# Nanobody replacements against an integrase DNA-binding domain

A lone cysteine sits in a short strand near the end of the target, an integrase DNA-binding domain-containing protein from Gammaproteobacteria. The binding site takes in that strand, a helix bearing glutamates and a neighboring hydrophobic patch. All structures and binding outcomes here are computational estimates, and none has been measured.

Target sequence: MARPLNRLTARAVQTLITAGYHADGGGLYLLVKHSGTKSWVLRYRRQGRLREMGLGAVRLFGLQEARAVALEQQKLLAQGKDPIDERRCTRVVGATFG

Starting nanobody sequence: DVQLVESGGGLVQAGGSLGLSCAASGTISSLNAMGWYRQAPGKQREMVATSVSSAPPIYADSAKGRFTISRDNAKNTVYLQMNSLKPEDTAVYYCNYRGFNPDSDAGDYWGQGTQVTVSS

Residues are numbered sequentially along each chain, not by an antibody scheme. At the start, the binder's CDR1 pairs its backbone with target Arg88, Thr90 and Val92, flanking Cys89. CDR2 lies against the target helix from Gln64 to Glu72, and CDR3 reaches target Leu55, Leu60 and Phe61. Each step is compared with the parent, the best design so far.

## Step 1: Ser30 to Glu, Ser54 to Gly, Arg98 to Met

What happens when a polar residue in each binder CDR is replaced?

Prediction: The combination scores far below the parent and is dropped. No reliable pose emerges. In the parent, Ser30 hydrogen-bonds to the backbone of target Arg88, Ser54 to Glu72, and Arg98 forms a salt bridge with Glu65. Glycine has no hydroxyl and methionine no charge, so lost polar pairings are a plausible cause, though no single replacement can be blamed.

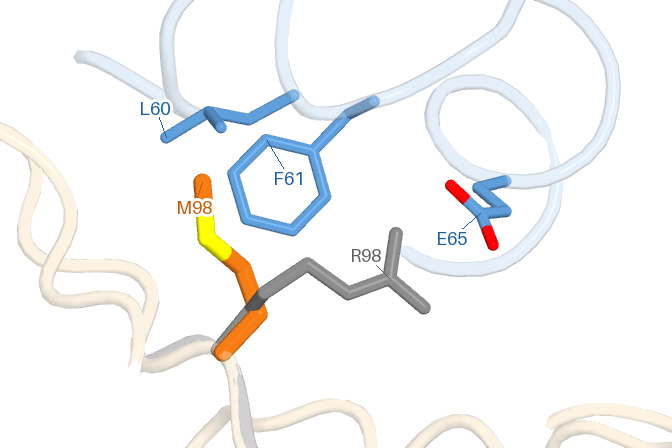
Arg98 to Met, overlaid on the parent's pose near target Leu60, Phe61 and Glu65, with the old side chain gray, the new one orange and target residues blue. These views use one predicted model apiece and draw its polar contacts as dashes; some don't hold up in repeat predictions, and the text doesn't count them.

## Step 2: Phe100 to Tyr, Asn101 to Phe, Asp108 to Asn

How does CDR3 fare with an added hydroxyl, a new ring and one less acid?

Prediction: The set is computed to be favorable and becomes the parent. Binder Phe100 lay against target Leu55, Phe61 and Val69, whereas Tyr100 lies along Gly54, Leu55 and Gly56. Phe101 rests on Cys89, which asparagine only grazed, and position 108 brushes Leu60 before and after. This step alone cannot assign the credit.

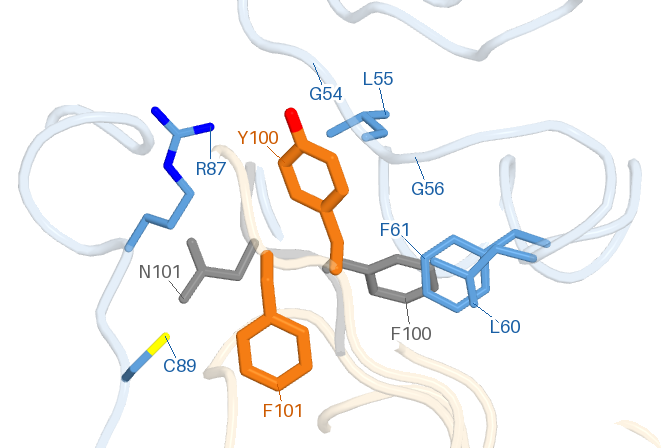
Phe100 to Tyr and Asn101 to Phe, with target Gly54, Leu55, Gly56, Phe61 and Cys89.

## Step 3: Tyr100 to Phe

Does the hydroxyl on this CDR3 ring matter?

Prediction: Removing it is predicted to be neutral, so Tyr100 stays. The ring leaves target Gly54 and Gly56 and returns to Phe61 and Val69, keeping Leu55. Either aromatic appears to suit this patch, which suggests that the hydroxyl does not explain the previous gain.

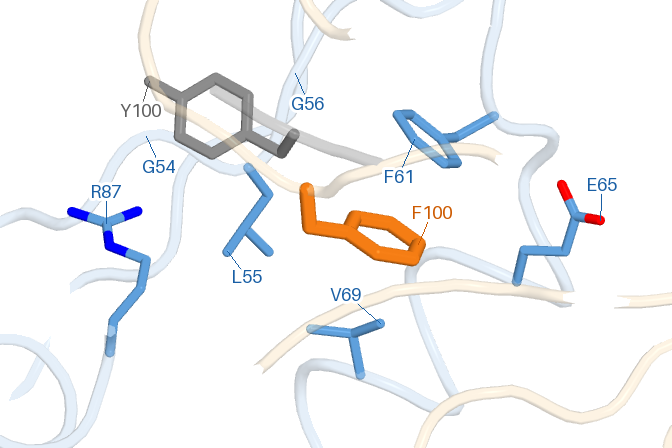
Tyr100 to Phe, with target Gly54, Leu55, Gly56, Phe61 and Val69.

## Step 4: Tyr100 to Asn, Phe101 to Leu, Pro102 to Ala

What follows from exchanging three consecutive CDR3 rings for open side chains?

Prediction: The predicted effect is strongly negative, and the parent stands. The variant has no dependable pose. Binder Tyr100 covered target Gly54 to Gly56, Phe101 met Cys89, and Pro102 met Arg87. Lost aromatic surface and a more flexible loop could both contribute.

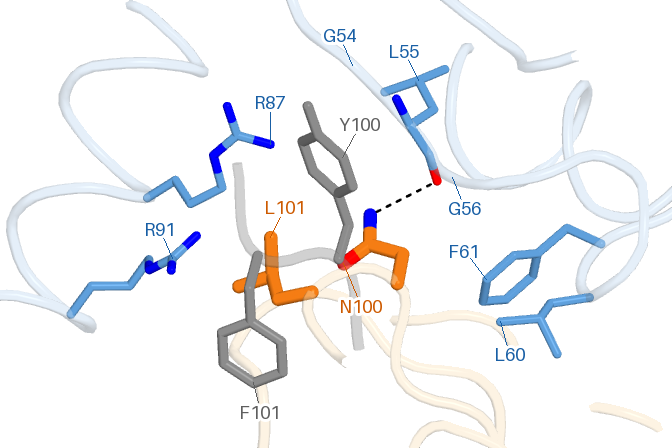
Tyr100 to Asn and Phe101 to Leu, with target Gly54, Leu55, Gly56, Phe61 and Arg87.

## Step 5: Ala33 to Glu

What does an acid do at this CDR1 position?

Prediction: It is expected to hurt badly and is not kept. Binder Ala33 just reaches target Phe61, and the variant cannot be placed with confidence. Glutamate would probably push a charge against that hydrophobic ring, near the like-charged target Glu65.

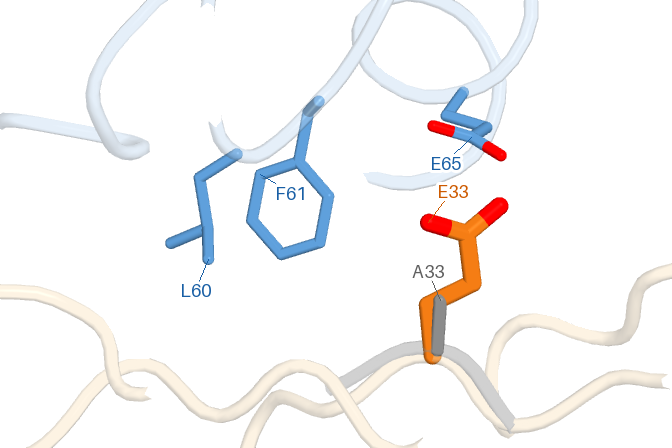
Ala33 to Glu, overlaid on the parent's pose near target Leu60, Phe61 and Glu65.

## Step 6: Leu31 to Ile

Does moving a side-chain branch in CDR1 make a difference?

Prediction: Isoleucine scores above leucine and joins the parent. Binder Leu31 touched target Met53 and Arg87. Ile31 keeps Arg87 but trades Met53 for Phe61 and Val69, the pair that Tyr100 leaves uncovered. With size and hydrophobicity essentially unchanged, shape is the likely reason.

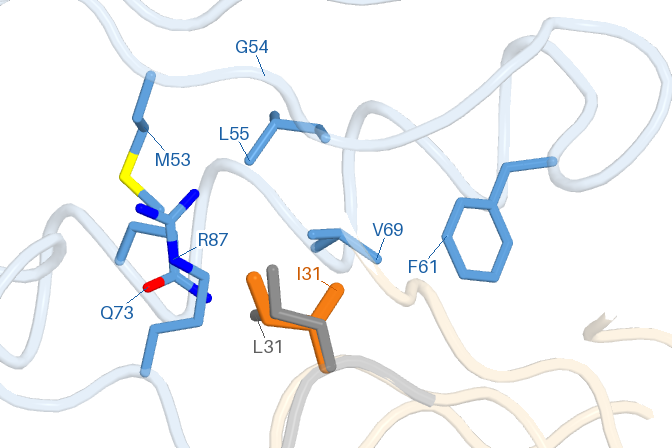
Leu31 to Ile, with target Met53, Phe61, Val69 and Arg87.

## Step 7: Pro102 to Asp

How does aspartate compare with proline in CDR3?

Prediction: The replacement is computed to be highly unfavorable and is discarded. Binder Pro102 now only skims target Arg87. An acid might pair with that arginine, but no credible pose results. So slight a contact does not explain the drop; proline may instead be holding the loop in shape.

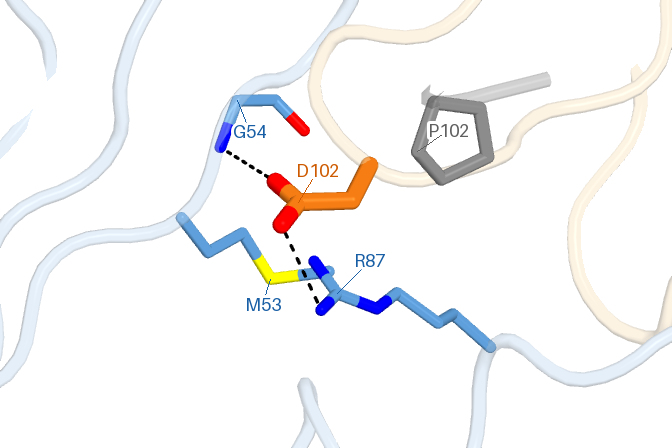
Pro102 to Asp, with target Met53, Gly54 and Arg87.

## Step 8: Phe101 to Asn

What comes of restoring the starting residue at this CDR3 position?

Prediction: The reversal is predicted to be beneficial and is carried forward. Both side chains rest against target Cys89, and binder Thr50 loses its contact with Glu65, so the contacts offer no clear explanation. Together with step 3, this hints that Asn108 contributed to the gain in step 2, although it is never tested alone.

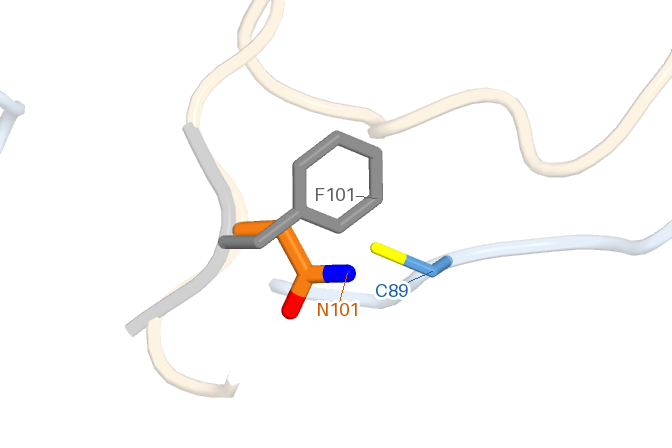
Phe101 to Asn, beside target Cys89.

## Step 9: Ser53 to Asp, Ala55 to Arg, Gly99 to Ala

What is the effect of opposite charges in CDR2 and an added methyl in CDR3?

Prediction: The trio scores far below the parent, which is retained. No trustworthy pose is found. Binder Ser53 sat against target Glu72, Ala55 against Ala68, and Gly99 just within reach of Leu60. Aspartate could repel Glu72, arginine could crowd the helix, and alanine could restrict CDR3, but these effects cannot be separated.

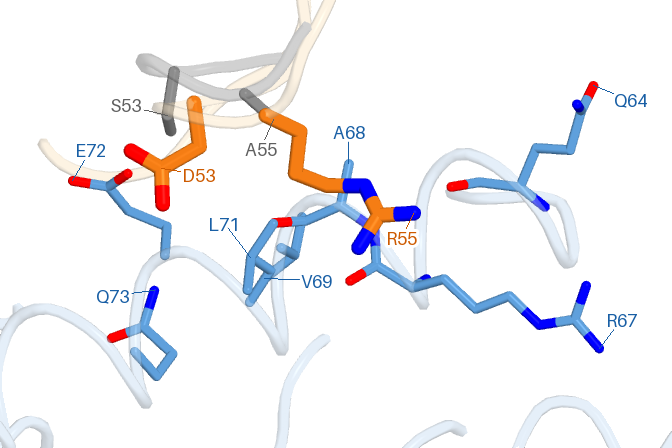
Ala55 to Arg and Ser53 to Asp, overlaid on the parent's pose near target Gln64, Ala68, Val69 and Glu72.

## Step 10: Ile28 to His, Ser29 to Ile, Gly99 to Ile

How does the binder respond to these changes in CDR1 and CDR3?

Prediction: They are expected to hurt greatly, and none is adopted. The variant's placement is uncertain. In the parent, Ile28 pairs its backbone with target Thr90 and leans on Val92, while Ser29 grazes Arg88 and Cys89. The replacements may disturb this strand pairing, or the bulk at binder position 99, beside target Leu60, may be responsible.

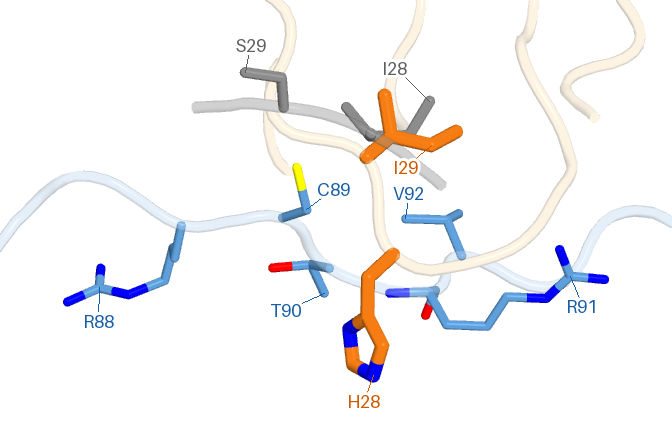
Ile28 to His and Ser29 to Ile, overlaid on the parent's pose along target Arg88 to Val92.

## Step 11: Ile28 to Leu, Gly99 to Thr, Tyr100 to Gln

What if an isomer in CDR1 accompanies polar side chains in CDR3?

Prediction: The predicted effect is sharply negative, leaving the parent unchanged. Binder Leu28 preserves the contacts with target Thr90 and Val92, and Thr99 brushes Leu60 and Phe61. Gln100 keeps Leu55 and gains Arg87, but gives up Gly54, Gly56 and Leu60. Binder Ile31 also loses Phe61, and Asn101 loses Cys89. The CDR3 changes look the likelier cause, though neither is isolated.

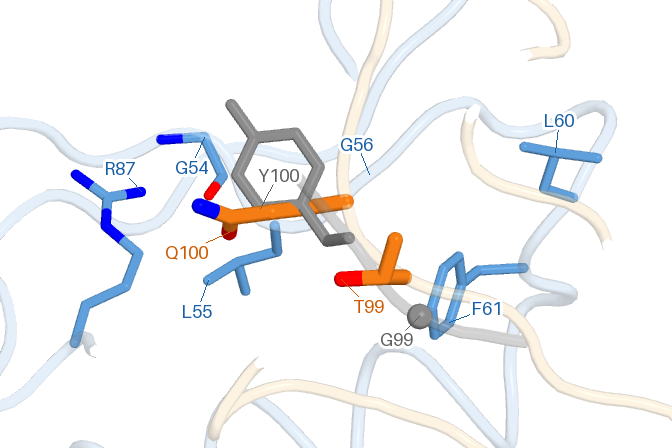
Tyr100 to Gln and Gly99 to Thr, with target Gly54, Leu55, Gly56, Leu60, Phe61 and Arg87.

## Step 12: Gly99 to Asp

What does replacing this CDR3 glycine do on its own?

Prediction: Aspartate is predicted to be strongly deleterious, so glycine remains. The faint contact moves from target Leu60 to Phe61, and binder Ile31 loses its hold on Phe61. A charge suits this oily surface poorly. Since variants carrying alanine, isoleucine or threonine here also score poorly, the loop may need glycine's small size or backbone freedom.

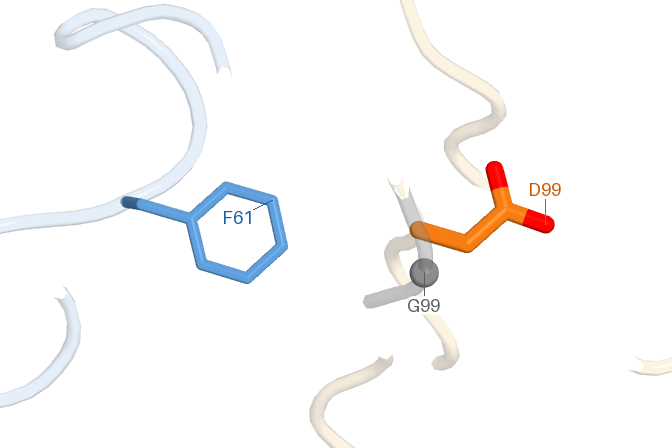
Gly99 to Asp, beside target Phe61.

## Step 13: Gly99 to Asp, Tyr100 to Phe, Gly107 to Thr

How does that aspartate fare alongside other CDR3 replacements?

Prediction: This variant scores far below the parent and is set aside. Binder Phe100 meets target Leu55, Phe61 and Val69, and its backbone hydrogen-bonds to Arg87. Thr107 loses glycine's light touch on Leu60. Asp99 again grazes Phe61 while Ile31 loses it, so the aspartate may be enough to account for the result.

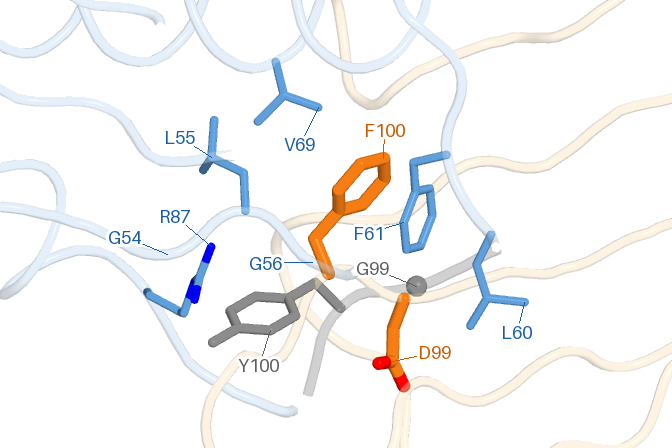
Tyr100 to Phe and Gly99 to Asp, with target Leu55, Leu60, Phe61, Val69 and Arg87.

## Step 14: Ala55 to Lys

What does a positive charge do at this CDR2 position?

Prediction: Lysine is computed to be very unfavorable and is not retained. Binder Ala55 fits against target Ala68, and the variant yields no convincing pose despite the nearby Glu72. As with the arginine in step 9, a long side chain may not fit where the loop approaches the helix so closely.

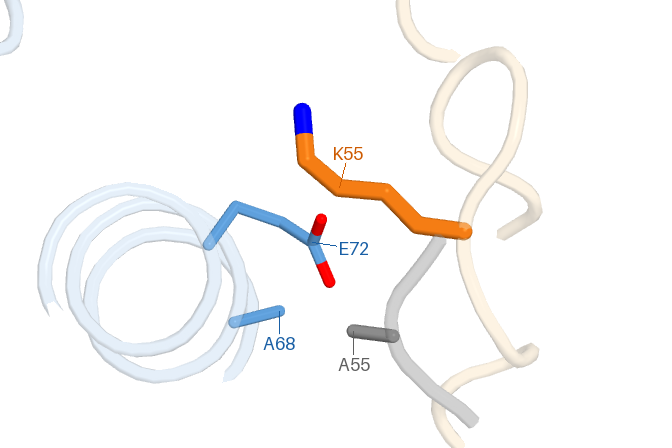
Ala55 to Lys, with target Ala68 and Glu72.

## Step 15: Ile31 to Phe, Tyr100 to Phe, Asn101 to Phe

How do phenylalanines perform across CDR1 and CDR3?

Prediction: Together they are expected to hurt severely, and the parent holds. Binder Phe31 leaves target Phe61, Val69 and Arg87 for Gln73 and Leu76. Phe100 moves onto Phe61 and Val69, and Phe101 shifts from Cys89 to Arg87. The ring at 31 may be too large for isoleucine's niche, but Phe101 also undoes the gain of step 8.

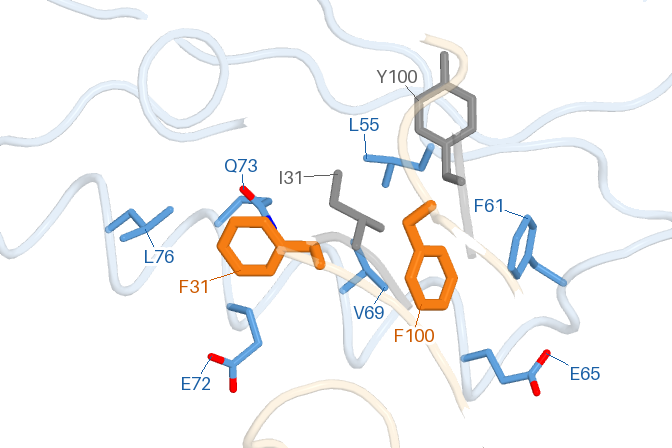
Tyr100 to Phe and Ile31 to Phe, with target Leu55, Phe61, Val69, Gln73 and Leu76.

## Step 16: Ile31 to Leu, Ala55 to Ser, Tyr100 to Ile

What results from aliphatic replacements in CDR1 and CDR3 with a hydroxyl in CDR2?

Prediction: The set is predicted to be highly deleterious and is dropped. The pose shifts. Binder Ser55 hydrogen-bonds to target Glu72 and the Ala68 backbone, and Ile100 meets Leu55, Phe61 and Val69. However, Leu31 keeps only Val69, and binder Thr27 and Asn101 both leave Cys89. The new hydrogen bonds apparently do not make up for the altered packing.

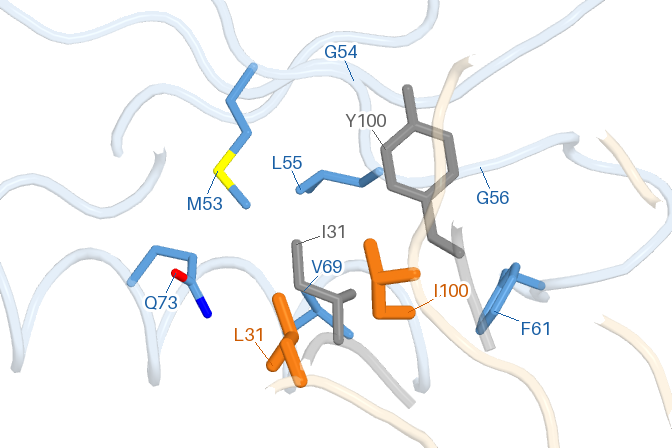
Tyr100 to Ile and Ile31 to Leu, with target Gly54, Leu55, Gly56, Phe61 and Val69.

## The resulting design

The best design comes from step 8 and carries Leu31 to Ile, Phe100 to Tyr and Asp108 to Asn. It scores far above the start, and its predicted interface is moderately confident.

Final sequence: DVQLVESGGGLVQAGGSLGLSCAASGTISSINAMGWYRQAPGKQREMVATSVSSAPPIYADSAKGRFTISRDNAKNTVYLQMNSLKPEDTAVYYCNYRGYNPDSDAGNYWGQGTQVTVSS

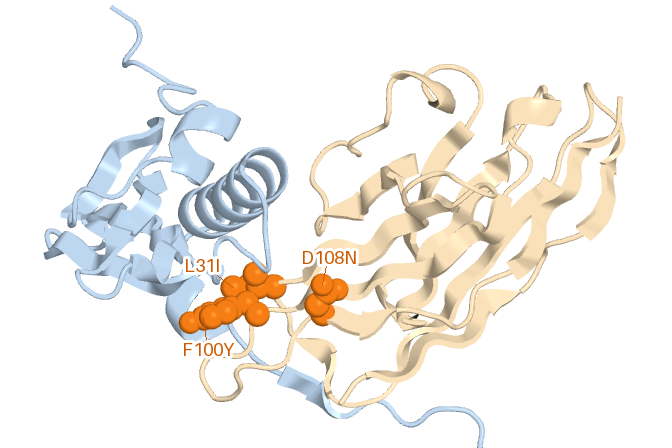
The final complex, with the target pale blue, the binder pale orange and the side chains that differ from the start as orange spheres.

## What does this target want from a binder?

The predictions favor a CDR1 whose Gly26, Ile28 and Ser30 pair through their backbones with target Val92, Thr90 and Arg88. On the hydrophobic patch, they favor binder Ile31 against Phe61 and Val69, a small Ala33, and tyrosine or phenylalanine at 100. Asparagine is preferred to phenylalanine at 101, beside target Cys89.

Along the target helix, the favored design keeps binder Ala55 against Ala68, with Val52 and Ile58 packing nearby. Ser54 hydrogen-bonds to Glu72 and Arg98 pairs with Glu65, although neither is tested alone.

The predictions argue against acids at binder positions 33, 99 and 102, and against a long basic side chain at 55. Gly99 and Pro102 appear worth preserving despite their slight contacts, probably because they shape CDR3.